Mutating a nanobody against a nuclear transport factor 2 family protein

The target is a nuclear transport factor 2 family protein from Cytophagales.

Target sequence: MKTNILTLAMSLLLATACQAQSNKEEKLVKQVIMNFSSFGDQQDADGLDKLLDANFRIVMNQLFGSKEVSVMDKTTYLEKIRTKEFGGDKREVKIQNLQIDGKTALARVTLKGTKMTMVSMLQLIKNHAGHWQLVSDLPTIL

Starting nanobody, numbered sequentially along the chain: QVQLQESGGGLVQAGGSLRLSCAASGNPFALYIVGWYRQAPGKEREFVAAIMGKRLTFYADSVKGRFTISRDNAKNTVYLQMNSLKPEDTAVYYCASLSHGYWGQGTQVTVSS

Modelled complex:
């Protein structure tokens, strides 16, 4: 059985190009996650503002034994960074799972700091301008 | 080593007020996330209130509107202001550093009718 060499070469080129694009997107998403942690540690609200979608929210589910689900929007989060209420730790970041599907991504991230350790389920979107931004954080505090 | 010290417990009539304090020594970040928990005789320990950072607060439904958790970073102390106390608030109250897993020894609050 002889395979058409031109057809195989075309298929291999397409597969290689898809993998290279996927690796590039993965690197970009990882960099956004690393910068999210770093700007939080530096208490750099202006840096965070550029990484966060306008609709960014933190969803806090039953933290500390509370029975509540509560939501913190982008404006409130940035204010807490600006006033130094949040951030100012030195966190080690471990991205444990990363899934990218087109213009959406999700990651499980461990943030080990001296103030606290968190496991965050992060959601990201690639906006119309082609930049990855965070849209959701669903933390568990350890 | 972090040590937590509760104070401010005591006996009070129903409708009265108390303020509990939780002071930490050692690690300056020990009070970044602080929770208050209480345990009445024969009951499981239950959540009362928590504070993360300066003003992010959480409350049990049974204490909302009556209790206020706050912090004074200059004194490295977290407070639980308890107003409109009821006999069912009678318990040993514990503060905990939730960020570091340390617990205080507890302070007794007794609310008489």
């Amino acid at each position: 059985m002889k395979t058409n060499i031109l057809t195989l070469a075309m298929s291999l080129l397409l597969a290689t190009a898809c993998q290279a694009q996927s690796n590039k997107e993965e690197k970009l998403v990882k960099q956004v996650i690393m910068n999210f942690s770093s700007f939080g540690d530096q208490q750099d609200a202006d840096g965070l503002d550029k990484l966060l979608d306008a609709n960014f929210r933190i969803v806090m589910n039953q933290l500390f034994g509370s029975k509540e689900v509560s939501v913190m929007d982008k404006t409130t989060y940035l204010e807490k960074i600006r006033t130094k209420e949040f951030g100012g730790d030195k966190r080690e970041v471990k991205i444990q799972n990363l899934q990218i599907d087109g213009k959406t991504a999700l990651a499980r991230v461990t943030l080990k700091g001296t103030k606290m350790t968190m496991v965050s389920m992060l959601q990201l979107i690639k906006n119309h301008a082609g930049h990855w931004q965070l849209v959701s954080d669903l933390p568990t505090i350890l | 080593q972090v040590q937590l010290q509760e104070s401010g417990g005591g006996l009070v009539q129903a409708g009265g007020s108390l303020r509990l304090s939780c002071a930490a020594s050692g690690n300056p970040f020990a009070l970044y996330i602080v929770g208050w928990y209480r345990q009445a005789p024969g009951k499981e320990r239950e959540f009362v209130a928590a504070i993360m950072g300066k003003r992010l607060t959480f409350y049990a439904d049974s204490v909302k509107g009556r209790f206020t958790i706050s912090r004074d970073n200059a004194k490295n102390t977290v407070y639980l202001q308890m107003n409109s106390l009821k006999p069912e608030d009678t318990a040993v109250y514990y503060c905990a550093s939730l960020s570091h897993g340390y617990w205080g020894q507890g302070t007794q609050v007794t609310v008489s009718s």

All structures and binding outcomes here are computed, with each verdict resting on a predicted interface rather than a measurement.

The first step, Y59H/S99R, is predicted to be damaging. Binder Y59 in CDR2 only grazes target S66, and S99 in CDR3 only grazes target K115, yet the variant cannot be placed reliably. Arginine beside a lysine could be repelled, but either mutation may be responsible. The starting design stays.

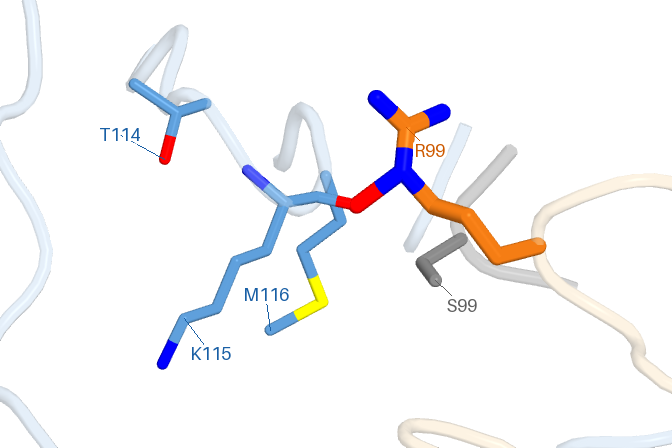
S99R near target T114, K115 and M116, with the old side chain gray, the new one orange and target residues blue. In every panel, a dashed line is a polar contact in that particular model; the text counts only contacts that most of the models share.

With I33M/L56K, predicted affinity falls. I33 in CDR1 rests against target F64, M116 and I141, while L56 in CDR2 lies on target M72 and F86 and makes a backbone hydrogen bond to E85. The variant's binding mode is uncertain. A charged lysine seems a poor match for that greasy surface, though the methionine may also contribute. Neither is kept.

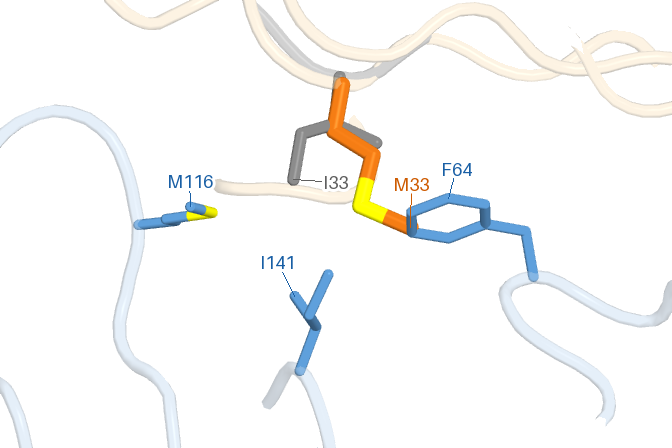
I33M, laid onto the earlier design's pose, with target F64, M116 and I141.

F29D, in CDR1, is predicted to be advantageous. The phenylalanine lay against target K115, whereas the aspartate only brushes T114 and K115. Binder F58 also loses contact with target S66. Since packing decreases, a plausible explanation is that a negative charge suits the lysine's surroundings, although no salt bridge appears. This becomes the best design so far.

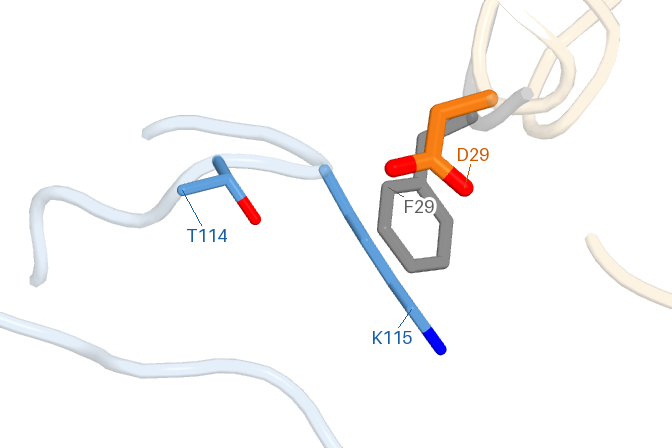
F29D beside target T114 and K115.

Next comes G53A/L56F in CDR2, and predicted affinity rises sharply. Glycine hardly reached target E85, but alanine's methyl group meets both E85 and F86. The ring at 56 keeps leucine's contacts with target M72 and F86 and extends to M60, which binder F58 stops touching. Both mutations plausibly fill space against the target, so the credit cannot be divided. Both are carried forward.

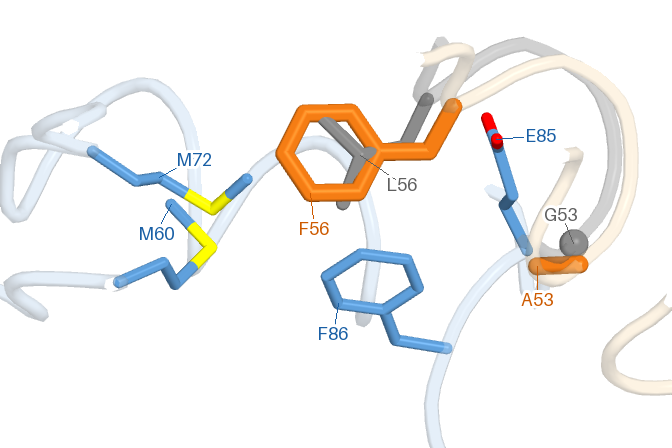
L56F and G53A with target M60, M72, E85 and F86.

The Y32D/L98Q variant is predicted to bind far more weakly than the best design so far. Y32 in CDR1 covers target K115 and M116, and L98 in CDR3 sits against target F64. With polar replacements at both, no dependable pose emerges. Lost hydrophobic packing is the likely cause, and the pair is dropped.

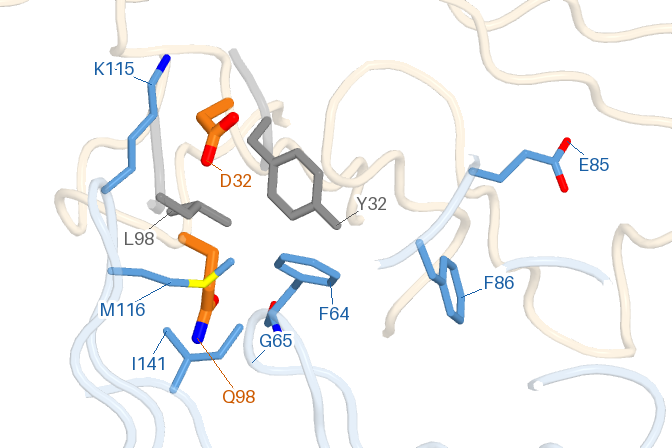
Y32D and L98Q with target F64, G65, E85, F86, K115, M116 and I141.

S99Q lowers predicted affinity and is discarded. Where the CDR3 serine scarcely touched target K115, glutamine forms a hydrogen bond to its backbone, so the contacts do not explain the loss. A new hydrogen bond need not be a net gain, since polar groups give up water to make it.

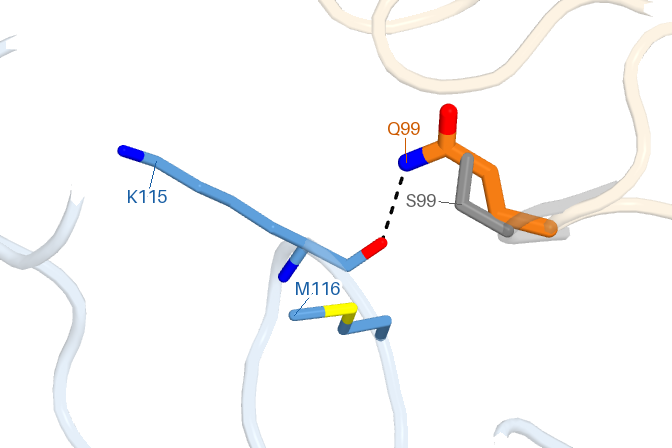
S99Q beside target K115 and M116.

A50Y is predicted to be severely damaging. This CDR2 alanine sits directly against target F64, and with tyrosine there the complex has no convincing arrangement. The space probably cannot hold another ring, so alanine stays.

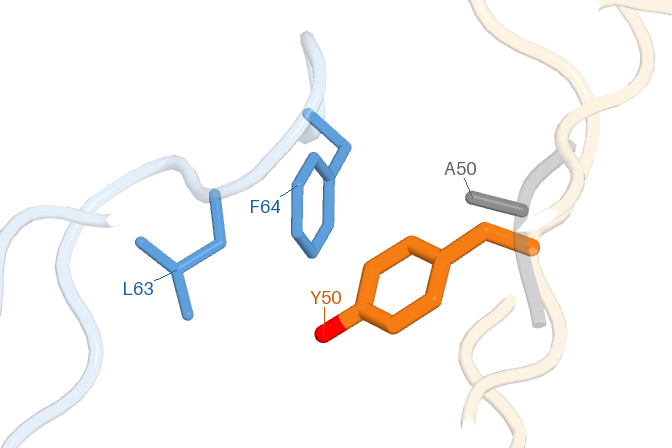
A50Y with target L63 and F64.

For M52I, also in CDR2, predicted affinity drops steeply. Methionine touches target F64, F86 and M116, while isoleucine retains only F64. Both are hydrophobic, which suggests that the long, flexible chain reaches surfaces a shorter, branched one cannot. Methionine is retained.

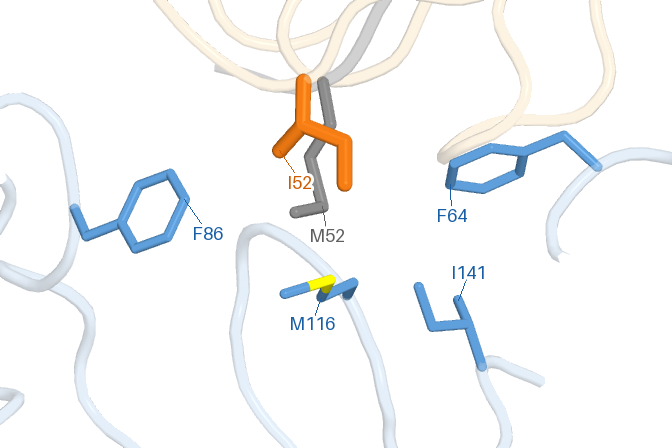
M52I with target F64, F86, M116 and I141.

The F58V variant is predicted to bind more tightly. In the model it is compared with, this CDR2 ring contacts target L63, F64 and S66, and valine keeps just F64. Its neighbors adjust, however: binder F56 gains target L63 and K80 while leaving M60, and binder I33 picks up target I141. The smaller residue may let the surrounding side chains settle better. This is now the best design so far.

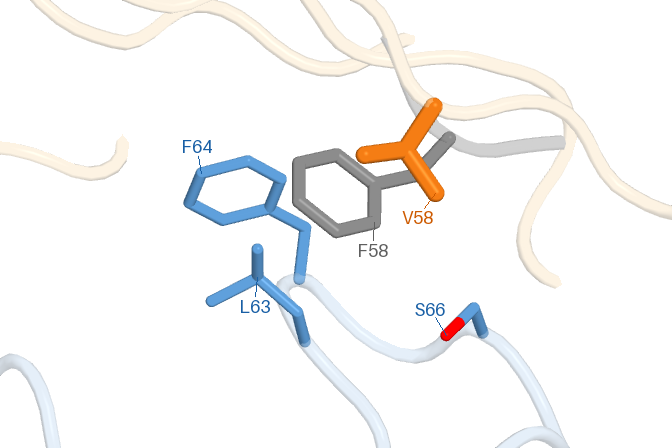
F58V with target L63, F64 and S66.

D29E is predicted to be tolerated, with essentially no change. The longer glutamate lies against target T114 and K115, where aspartate only skims T114. That fits the idea that charge matters more here than packing. The design keeps D29.

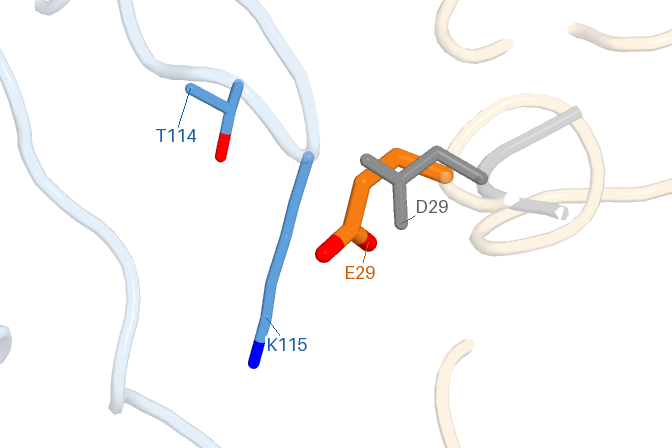
D29E beside target T114 and K115.

Reverting that position with D29F makes predicted affinity fall. The ring contacts target T114 and K115, much as glutamate did, but carries no charge, and binder F56 loses its contact with target K80. The comparison again points to an acidic residue, and aspartate remains.

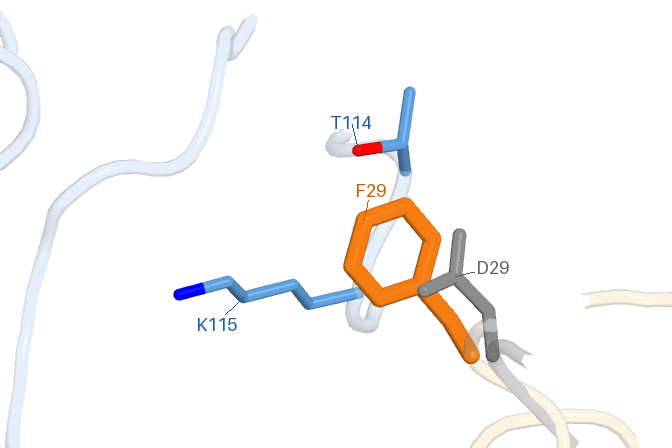
D29F beside target T114 and K115.

F56V is predicted to be highly damaging. Phenylalanine spans target L63, M72, K80 and F86, with a backbone hydrogen bond to E85. Valine holds on to K80 and F86 but loses the rest, including that bond. It appears too short to fill the site, and the step is rejected.

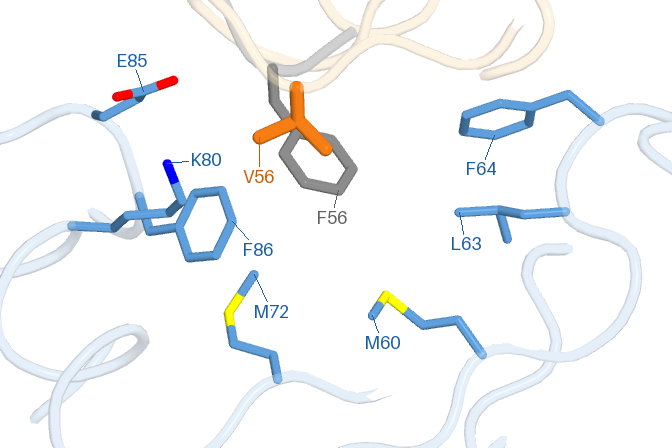
F56V with target M60, L63, F64, M72, K80, E85 and F86.

Predicted binding is also far weaker with M52N/F56V, which yields no trustworthy pose. Besides giving up the ring at 56, it puts a short polar amide where methionine met target F64, F86 and M116. F56V was already very costly alone, so asparagine's share is unknown. Neither is adopted.

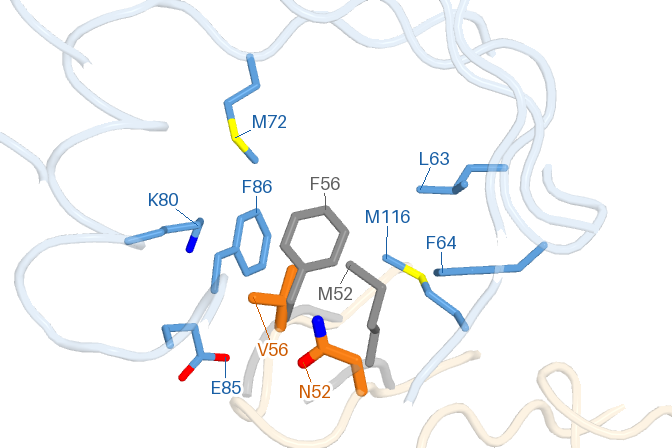
F56V and M52N, laid onto the earlier design's pose, with target L63, F64, M72, K80, E85, F86 and M116.

A50T/L98A brings a large fall in predicted affinity. Both binder positions normally touch target F64, and the variant's placement is unresolved. Threonine may crowd the ring from CDR2, alanine may leave a gap on the CDR3 side, or both. A50 and L98 stay.

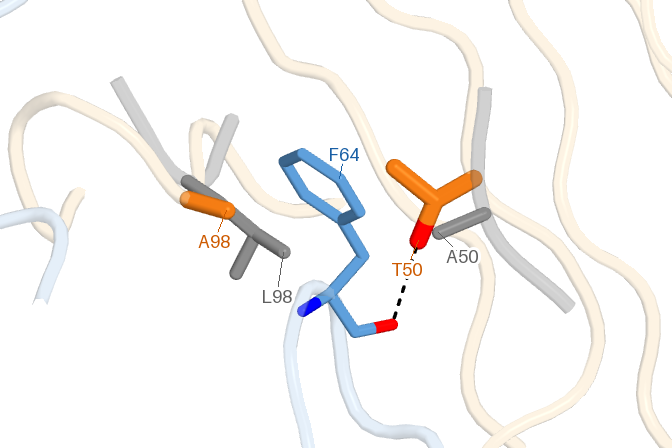
A50T and L98A around target F64.

The I33V/A53G variant is predicted to bind more weakly. Valine keeps target F64 but no longer reaches M116 or I141, and glycine barely meets target E85, where alanine was packed. Binder F56 gains a contact with target F64, apparently too little to compensate. Each mutation removes just one carbon and either could matter, so both are left behind.

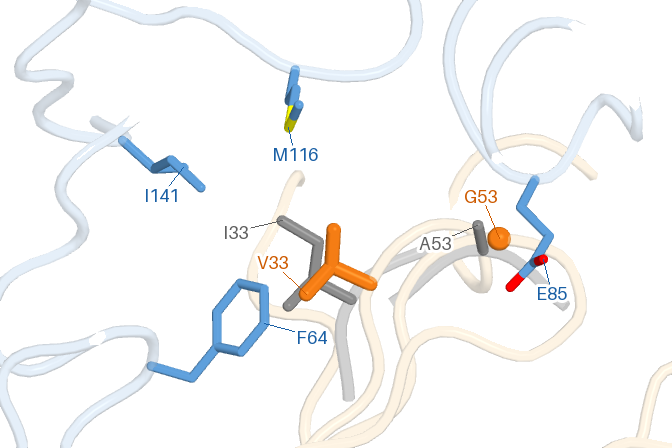
I33V and A53G with target F64, E85, M116 and I141.

With M52R, predicted affinity plunges and no clear pose is found. Arginine has length, but it would carry a charge in among target F64, F86 and M116. Together with the isoleucine result, this suggests that the position needs both reach and nonpolar character. M52 stays.

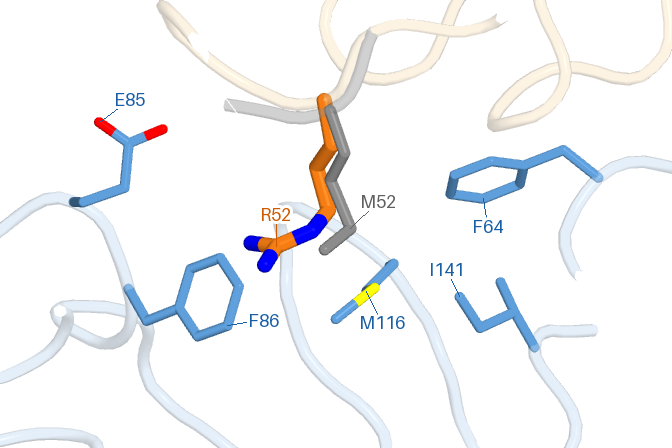
M52R, laid onto the earlier design's pose, with target F64, E85, F86, M116 and I141.

I33N is predicted to be very damaging and is not kept. Isoleucine's contacts with target F64, M116 and I141 give way to an uncertain binding mode. Asparagine is not much smaller, but its amide would probably find few hydrogen bond partners on that oily patch.

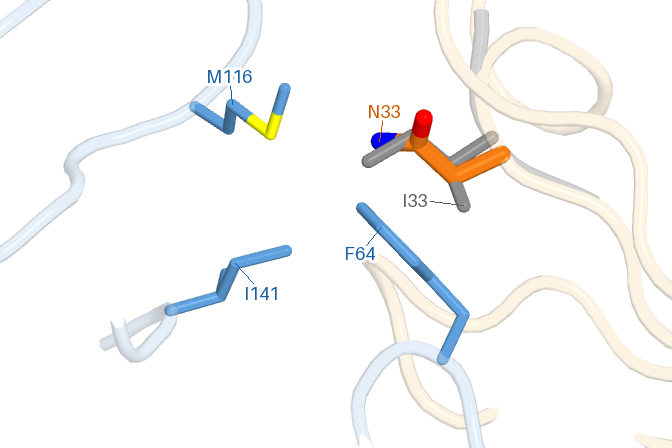
I33N with target F64, M116 and I141.

For I33V/F56Y, predicted affinity falls. Valine again loses target M116 and I141. Tyrosine preserves the contacts with target M72, K80 and F86 and the backbone bond to E85, but loses L63. Valine could account for the decline by itself, so the hydroxyl's effect remains open. The pair is set aside.

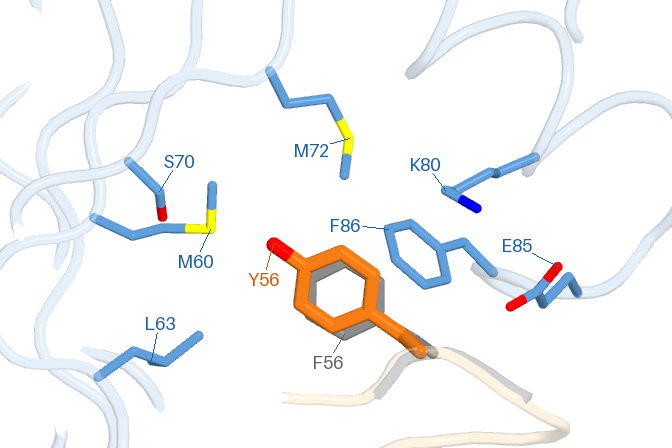
F56Y with target M60, L63, S70, M72, K80, E85 and F86.

The best design overall carries F29D/G53A/L56F/F58V. It is predicted to bind far more tightly than the start, although its modelled interface is only moderately confident.

Final sequence: QVQLQESGGGLVQAGGSLRLSCAASGNPDALYIVGWYRQAPGKEREFVAAIMAKRFTVYADSVKGRFTISRDNAKNTVYLQMNSLKPEDTAVYYCASLSHGYWGQGTQVTVSS

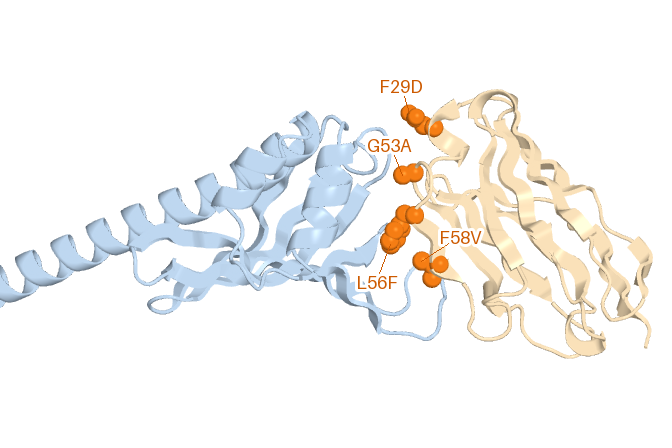
The final complex, with the target pale blue, the binder pale orange and side chains that differ from the start as orange spheres.

The predictions favor a binder that closely surrounds target F64 with nonpolar side chains: isoleucine at 33, a small alanine at 50, methionine at 52, valine rather than phenylalanine at 58, and probably leucine at 98. I33 also reaches target M116 and I141, and M52 bridges to F86 and M116. Position 56 favors a large aromatic residue across target L63, M72, K80 and F86. Alanine at 53 beside target E85 and tyrosine at 32 over K115 and M116 look useful, though neither was changed alone. Near target K115, position 29 prefers an acid to a ring.

Several untested contacts complete the modelled interface. Framework Y37 hydrogen bonds to the backbone of target F64, and binder F47 covers target F64, G65 and S66. Binder R55 and K64 form salt bridges with target E85 and E68, respectively.

The predictions argue against polar or charged residues at 33 and 52, bulk at 50, shortened side chains at 33, 52 and 56, and glutamine in place of serine at 99. They favor a close fit on the hydrophobic patch over simply adding contacts.